The target is a pectinesterase inhibitor domain-containing protein from Cannabaceae.

Target sequence: MDAPNSHKILSFLALFLLFFLCSTSRPTKAAPQQVVENICKETISYARCIEALGSDPRTKLAENLKALAKISLDLAINNAKDSLAFIKNLLKKKNVRSRSNTGLALIQCSASYQGAIASFKSARTELHEDAMTANYDVKTVVDNADSCDNEMVSRNVRIPLISLRNDQLRLYSSIGYVITNKL

Starting nanobody, numbered sequentially along the chain: EVQLQASGGGLVQAGGSLRLSCAASGSTKNIVYMAWYRQSPGKERELVAKSRDERKKYADSVKGRFTISNDAAKNTVDLQMNSLKPEDTAVYYCNARVRRPVIGGYKHDDVWGQGTQVTVSS

Predicted structure:
Amino acid sequence: MDAPNSHKILSFLALFLLFFLCSTSRPTKAAPQQVVENICKETISYARCIEALGSDPRTKLAENLKALAKISLDLAINNAKDSLAFIKNLLKKKNVRSRSNTGLALIQCSASYQGAIASFKSARTELHEDAMTANYDVKTVVDNADSCDNEMVSRNVRIPLISLRNDQLRLYSSIGYVITNKL
Amino acid sequence: EVQLQASGGGLVQAGGSLRLSCAASGSTKNIVYMAWYRQSPGKERELVAKSRDERKKYADSVKGRFTISNDAAKNTVDLQMNSLKPEDTAVYYCNARVRRPVIGGYKHDDVWGQGTQVTVSS
């Protein structure tokens, strides 16, 4: 009859082996988390890139960089559309005249965001057939953000929420640029 | 409008080298990338190499033998062709991919230079 200590020792060894086997099990290919981290290290902001891509539950399931590029472009388009709606609502405010410095700056920013949306959509369309064209398209969005900022500065108009939205536009441009540059 | 002027073709023995050059003029700010294609008799035009900034893509049949390079300031793209084989005999075409605005978005078009004959004798 084995001692109770011998049975408990065997149970600990079995639990340790099961834990060890689980701990040493690894995928044979890079996990989506590591891919996202590597991409975000190359963008203009690691932390904001992680937050942006992580906000979409499809990111964890992305099987390749092309899938991740599509997710980033969907997010970019939705963000740019939300910002365009924000700018248009500011233009509707009672105290904003279309010929004022504020009105003219917001009109330019509205046109800039329409251009950014068009460029992100173009990149999404080109993504599967021509990654170099998609890469060009996402990069041009920085010019749209700059155009809005420059009009605000030249007219001495300061709207911090638009500045934040312009920086978010640059973030999505950077994310798309990094991903499409690797395709 | 973008116009392309290509040069540098000719006759060379197998194992030899040639350098093709292409210059773009006109509305060059709209150029997305530049490329070289080739067409052998009875075959469809095929991509040889394309370049945008530091990114380069090559057809598998030319990797390690051909090098594409671009100079964005001069709007030129060159194709250095080394270790040439008779199978490389073709008309070579410079290409520019351009982006233009349209109602509701953008379109991408291809602009082609006149072909230049490259003949590799065995």
């Amino acid at each position: 009859m084995d001692a109770p200590n011998s049975h408990k020792i065997l149970s600990f060894l079995a639990l340790f082996l099961l834990f060890f086997l689980c701990s040493t099990s690894r995928p044979t290919k890079a996990a989506p988390q590591q891919v996202v981290e590597n991409i975000c290290k190359e963008t203009i902001s690691y932390a904001r890139c992680i937050e942006a891509l992580g906000s979409d539950p499809r990111t964890k399931l992305a099987e390749n960089l092309k899938a991740l590029a599509k997710i980033s472009l969907d997010l970019a388009i939705n963000n740019a559309k939300d910002s365009l709606a924000f700018i248009k609502n500011l233009l509707k405010k009672k105290n904003v005249r279309s010929r004022s410095n504020t009105g003219l700056a917001l009109i330019q920013c509205s046109a800039s965001y329409q251009g950014a949306i068009a460029s992100f959509k173009s990149a999404r369309t080109e993504l599967h057939e021509d990654a170099m064209t998609a890469n060009y398209d996402v990069k041009t969005v920085v010019d749209n953000a700059d155009s809005c900022d420059n009009e605000m500065v030249s007219r001495n108009v300061r709207i911090p929420l638009i500045s934040l939205r312009n920086d978010q536009l640059r973030l999505y441009s950077s994310i798309g640029y990094v991903i499409t540059n690797k395709l | 409008e973008v116009q392309l002027q290509a040069s540098g073709g000719g006759l060379v023995q197998a194992g030899g080298s040639l350098r093709l050059s292409c210059a773009a003029s006109g509305s060059t700010k709209n150029i997305v990338y530049m490329a070289w294609y080739r067409q052998s008799p009875g075959k469809e035009r095929e991509l040889v190499a394309k370049s945008r900034d530091e990114r380069k893509k090559y057809a598998d049949s030319v990797k390690g033998r051909f090098t594409i390079s671009n100079d964005a300031a001069k709007n030129t793209v060159d194709l250095q062709m080394n270790s040439l084989k008779p199978e490389d005999t073709a008309v070579y075409y410079c290409n520019a991919r351009v982006r233009r605005p349209v109602i509701g978005g953008y379109k991408h078009d291809d602009v082609w230079g006149q072909g230049t004959q490259v003949t590799v004798s065995s």

All structures and binding effects described here are computed rather than measured, and they may be mistaken.

## Mutant 1: R52Y

In the binder's CDR2, R52 lies against target M132 and Y136 and hydrogen-bonds to N135. With R52Y, the modelled interface is essentially unchanged in quality, and the starting design remains the parent. Tyrosine loses the hydrogen bond but touches all three residues, so its ring and polar tip may be an adequate substitute.

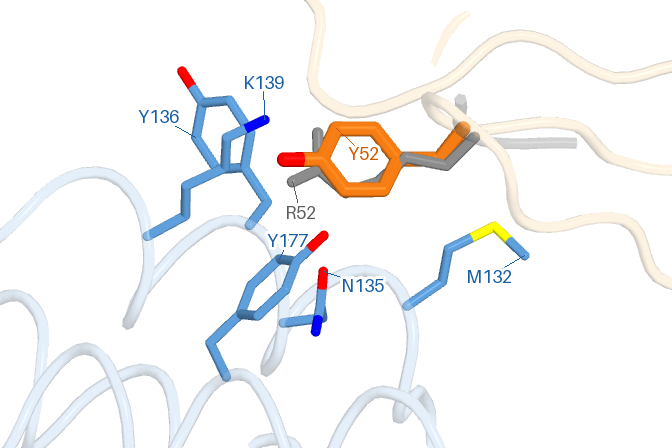
R52Y near target M132, N135 and Y136, with the old side chain gray, the new one orange and target residues blue. Dashes in these pictures mark polar contacts in a single prediction; a bond that most other predictions lack is treated as absent in the text.

## Mutant 2: Y106W+H108K

Both edits fall in CDR3, where Y106 rests on target A118 and S119, and H108 touches T133 and hydrogen-bonds to E126 and D137. The pair is predicted to impair binding severely and is discarded. K108 forms salt bridges with both acids and a hydrogen bond to S122, while W106 trades its packing for a hydrogen bond to S119. The lost packing may outweigh these polar gains, but either edit could be responsible.

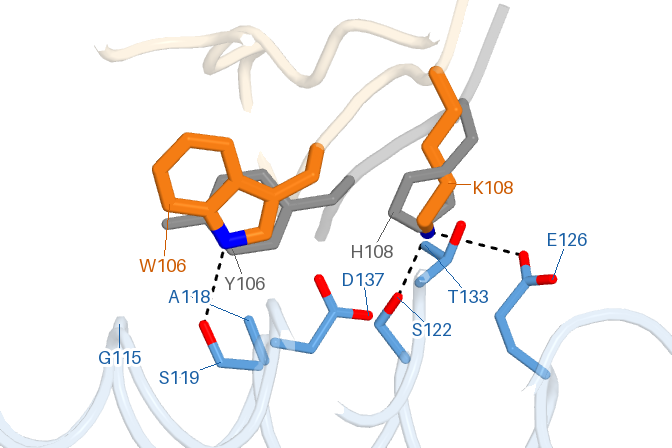
Y106W+H108K near target A118, S119, S122, E126 and D137.

## Mutant 3: R55M

R55, in CDR2, contacts target M132 and N181. On replacing it with methionine, the modelled interface improves, and this mutant becomes the parent. M55 extends the contact to target A131, N135 and T180, and binder D53 gains a hydrogen bond to Y177. A flexible, nonpolar side chain probably suits this uncharged patch better than arginine, which has no salt-bridge partner here.

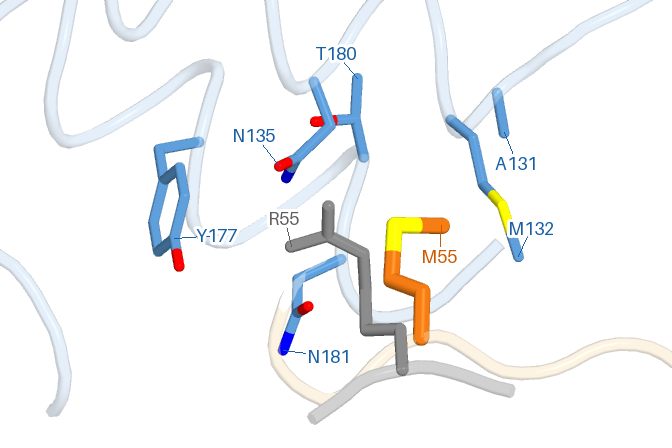
R55M among target A131, M132, N135, T180 and N181.

## Mutant 4: I31Q+Y33G

In CDR1, I31 only grazes target Y136, whereas Y33 hydrogen-bonds to D130 and leans on M132. Together the edits are expected neither to help nor to hurt, and the parent is retained. Q31 stays peripheral and G33 makes no lasting contact, which suggests that the tyrosine is dispensable.

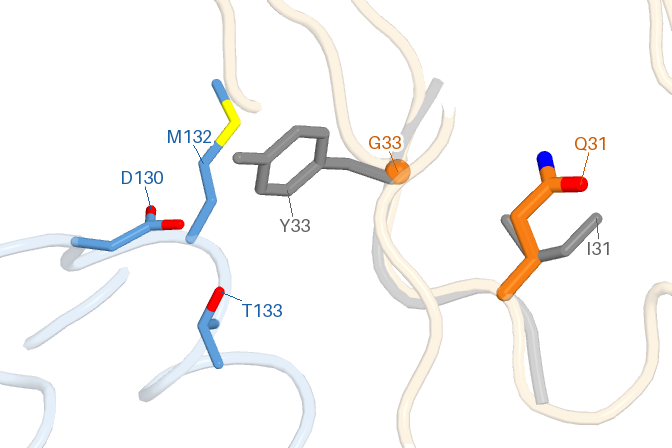
I31Q+Y33G with target D130, M132 and T133.

## Mutant 5: D53G+Y106F

The parent's D53 hydrogen-bonds to target Y177, and its Y106 sits against A118 and S119. This combination is predicted to improve binding, so both edits are carried forward. G53 gives up the hydrogen bond, while F106 adds S122 to its contacts. Without a hydroxyl, the ring may settle more closely against these small helical residues, although the edits' contributions cannot be separated here.

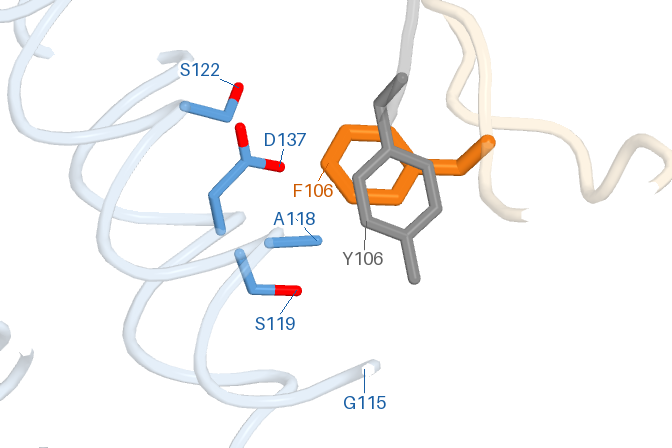
Y106F beside target A118, S119 and S122.

## Mutant 6: R52F

R52 now lies along target M132, N135 and Y136, still hydrogen-bonded to N135. Phenylalanine here is expected to hurt and is not adopted. It keeps these neighbours and reaches K139, but the hydrogen bond disappears, as does one between the binder's K29 backbone and target Y136. Since tyrosine is tolerated, albeit in an earlier parent, the position may prefer a side chain with a polar end.

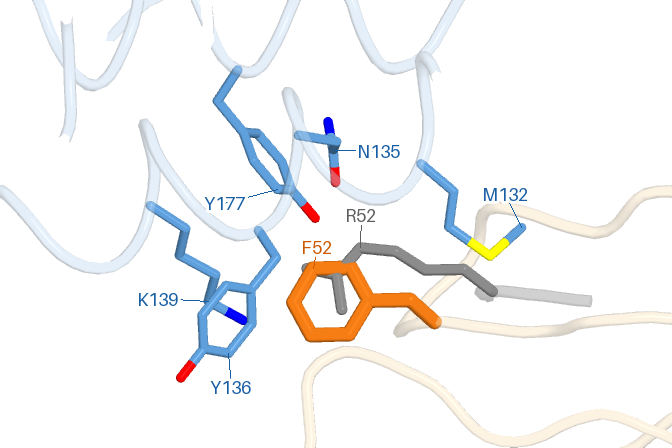
R52F near target M132, N135, Y136 and K139.

## Mutant 7: F106I

The ring of F106 covers target A118, S119 and S122. With isoleucine in its place, the modelled interface deteriorates, so phenylalanine stays. I106 no longer touches S119, suggesting that hydrophobicity alone is insufficient and that a flat ring covers this stretch of helix better than a branched chain.

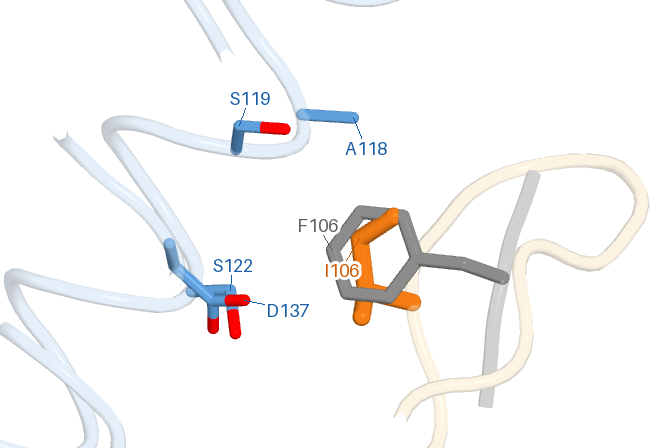
F106I beside target A118, S119 and S122.

## Mutant 8: N30G

N30, in CDR1, makes only glancing contact with target Y136. N30G leaves predicted binding much as it was, and the parent stands. Glycine is just as marginally engaged, so the asparagine side chain appears to contribute little.

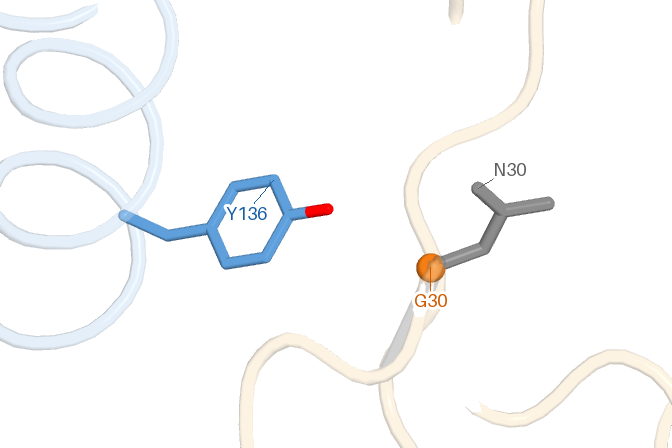
N30G near target Y136.

## Mutant 9: N30P+M55W

This mutant alters the peripheral N30 together with M55, which nestles among target A131, M132, N135 and N181. The modelled interface deteriorates sharply, and neither edit is kept. W55 retains the same neighbours and P30 still only brushes Y136, but the binder's K29 loses its backbone hydrogen bond to that tyrosine. Proline may distort CDR1, or tryptophan may be too bulky for its site.

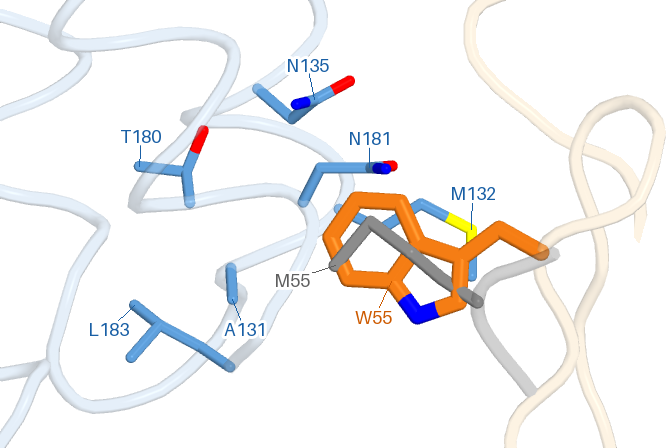
M55W among target A131, M132, N135 and N181.

## Mutant 10: V32D+S51R

V32 in CDR1 rests on target T133 and Y136, while S51 in CDR2 scarcely reaches M132. Changing both is predicted to impair binding, and the mutant is set aside. D32 still touches Y136 and now hydrogen-bonds to T133, whereas R51 remains marginal. Placing a charge where valine packed is a plausible cost, though an effect of R51 cannot be excluded.

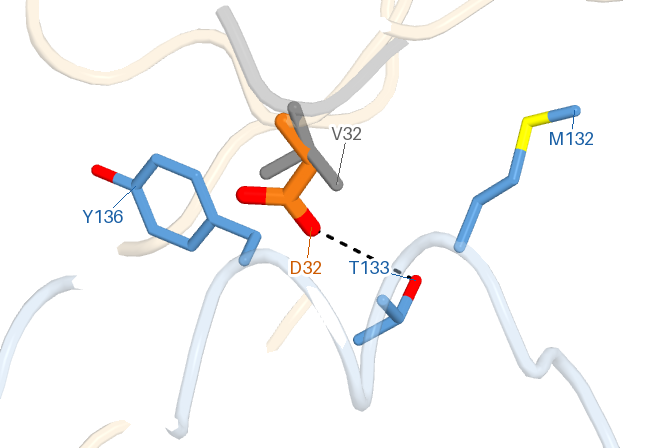
V32D with target M132, T133 and Y136.

## Mutant 11: R99G+F106Y

R99, in CDR3, forms a salt bridge with target D137, hydrogen-bonds to S119 and T140, and lies against Y136. Nearby, F106 covers A118, S119 and S122. The edits are expected to hurt and are dropped. G99 loses almost all of the arginine's contacts, and Y106 moves over to Y136 and T140, perhaps into the vacated space. Either the missing polar network or the displaced ring could explain the decline.

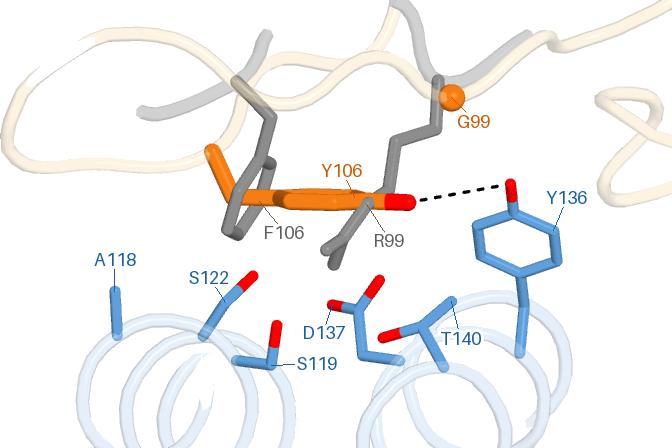
R99G+F106Y with target A118, S119, Y136, D137 and T140.

## Mutant 12: Y33W

In the present parent, Y33 contacts only target M132. Tryptophan makes no appreciable difference to predicted binding and is not taken up. W33 adds hydrogen bonds to D130 and T133, a reminder that additional contacts need not make a better design.

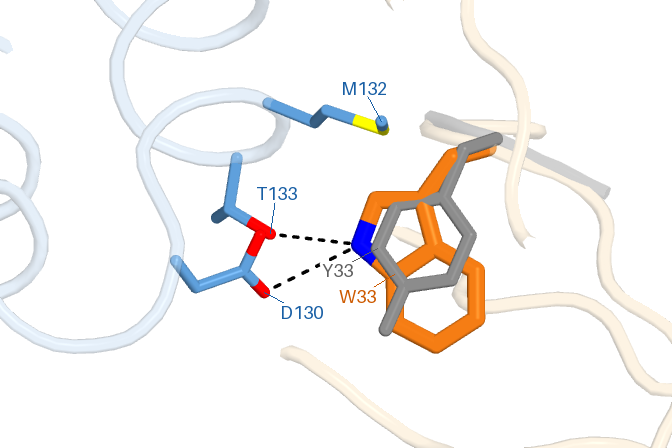
Y33W near target D130, M132 and T133.

## Mutant 13: Y33S+K50R

Y33 and the CDR2 residue K50 both touch target M132, and K50 also forms a salt bridge with D130. The modelled interface holds level after these edits, leaving the parent in place. Both new residues still meet M132, but the salt bridge is gone, so it seems not to be essential.

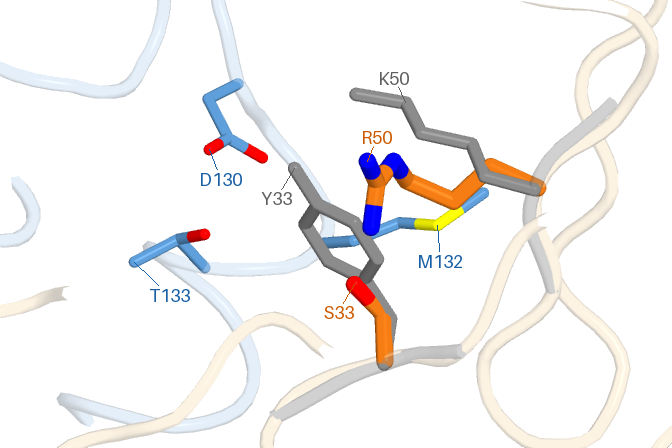
Y33S+K50R near target D130, M132 and T133.

## Mutant 14: R52G+R99D

These edits replace the arginine bonded to target N135 and the arginine bonded to S119, D137 and T140. The result is predicted to impair binding and goes no further. G52 keeps only a faint contact with M132, and D99 engages Y136 alone, although binder E54 gains hydrogen bonds to Y177 and N181. Aspartate may be repelled by target D137, but the loss of either arginine could also account for the outcome.

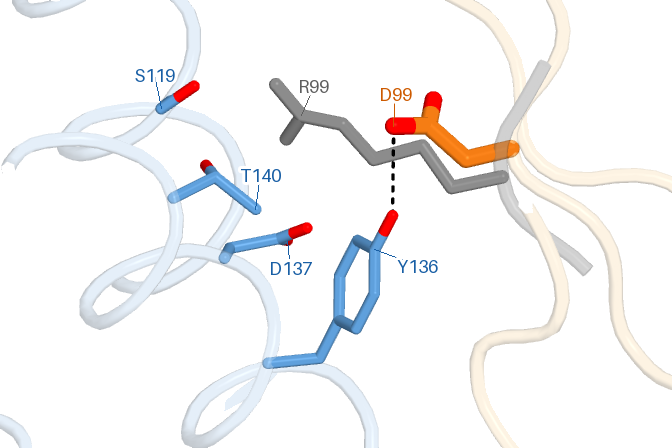
R99D with target S119, Y136, D137 and T140.

## Mutant 15: I103E

I103 lies in CDR3 but has no persistent contact with the target. Glutamate is expected to have little effect, and the parent is unchanged. E103 also stays clear of the target, which probably explains why the added charge is tolerated.

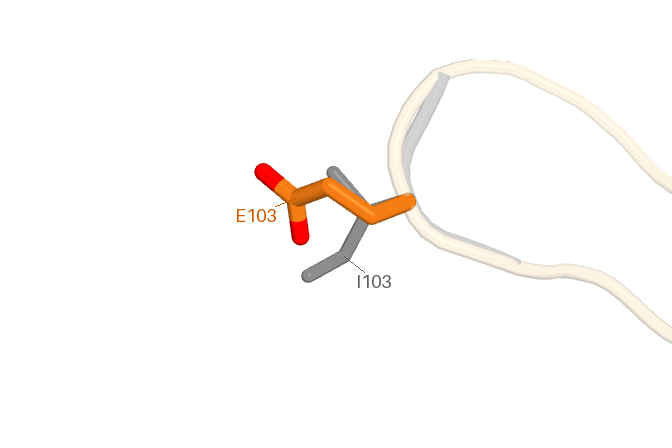
I103E, with no target residue close enough to be drawn.

## Mutant 16: V32Y+R52F

V32 and R52 both contact target Y136, with V32 also touching T133 and R52 bonding to N135. Making both aromatic is expected to hurt considerably, and the mutant is rejected. Y32 gains a hydrogen bond to T133, but F52 cannot make the one to N135. Binder M55 also loses A131 and N135, and K29 its bond to Y136. The predicted decline exceeds that of R52F alone, so the larger residue at 32 may add crowding.

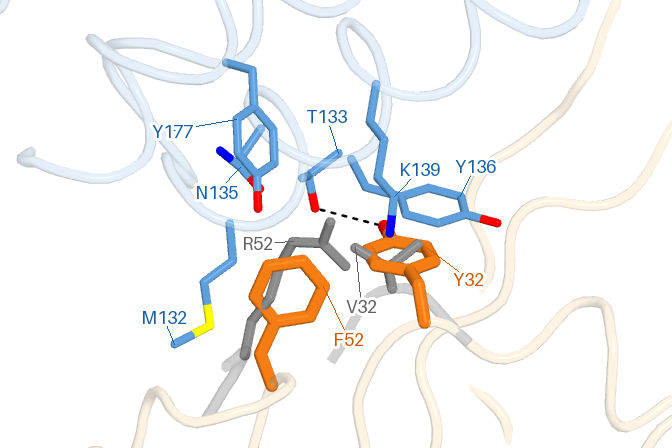
V32Y+R52F around target M132, T133, N135 and Y136.

## Mutant 17: M55R+F106Y

Here the starting residues are restored in place of M55, which contacts target A131, M132, N135 and N181, and F106, which contacts A118, S119 and S122. The modelled interface deteriorates markedly, so both reversions are discarded. R55 hydrogen-bonds to the backbone of T180, N181 and L183 but leaves A131, M132 and N135, while Y106 loses S122. Only D53G distinguishes this mutant from the starting design, suggesting that the predicted gains depend chiefly on nonpolar packing at 55 and 106.

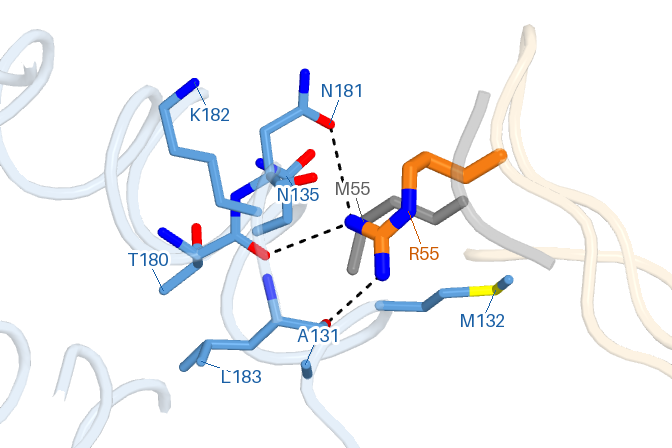
M55R with target A131, M132, N135, T180, N181 and L183.

## Mutant 18: R97L

R97, in CDR3, forms salt bridges with target E126 and D130 and a hydrogen bond to T133. Predicted binding is about the same with leucine, and the parent is kept. L97 simply rests against T133, so this packing may offset the lost bonds, or those bonds may contribute little.

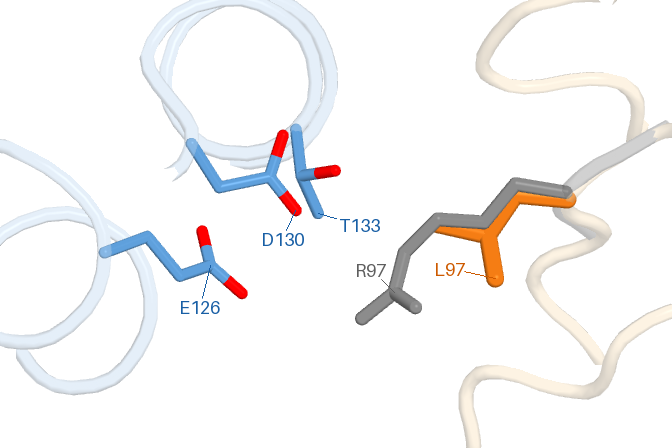
R97L near target E126, D130 and T133.

## What the target favors

The best design is mutant 5, which carries D53G+R55M+Y106F. It is predicted to bind far better than the starting nanobody, and its interface is modelled with confidence.

Final sequence: EVQLQASGGGLVQAGGSLRLSCAASGSTKNIVYMAWYRQSPGKERELVAKSRGEMKKYADSVKGRFTISNDAAKNTVDLQMNSLKPEDTAVYYCNARVRRPVIGGFKHDDVWGQGTQVTVSS

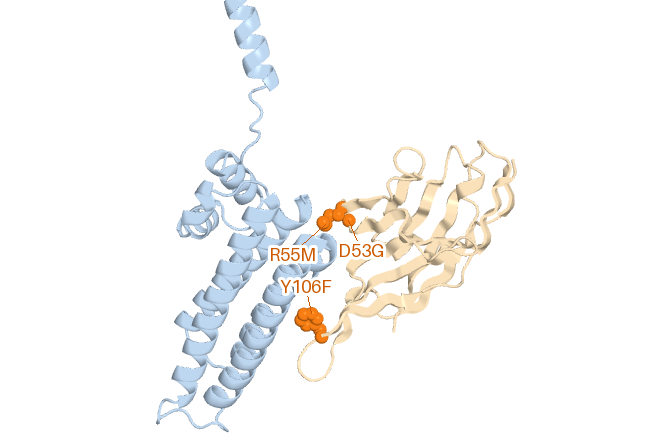
The final complex, with the target pale blue, the binder pale orange and side chains that differ from the start as orange spheres.

The predictions favor well-fitted nonpolar side chains at two binder positions: methionine at 55, against target A131, M132, N135 and N181, and phenylalanine at 106, across A118, S119 and S122. Between these patches, they favor a polar-ended residue such as arginine at 52, beside target N135 and Y136. They also support keeping the compact V32 against T133 and Y136, R99 at D137, and H108 between E126 and D137, although these positions are altered only alongside other edits.

Binder positions 30, 31, 33, 50, 97 and 103 tolerate the substitutions tried, even where salt bridges are lost. The predictions argue against arginine at 55, phenylalanine at 52 and isoleucine at 106, and less certainly against tryptophan at 55 or 106, proline at 30, and charge or bulk at 32. Overall, they reward close packing on the target's helices more reliably than additional polar bonds.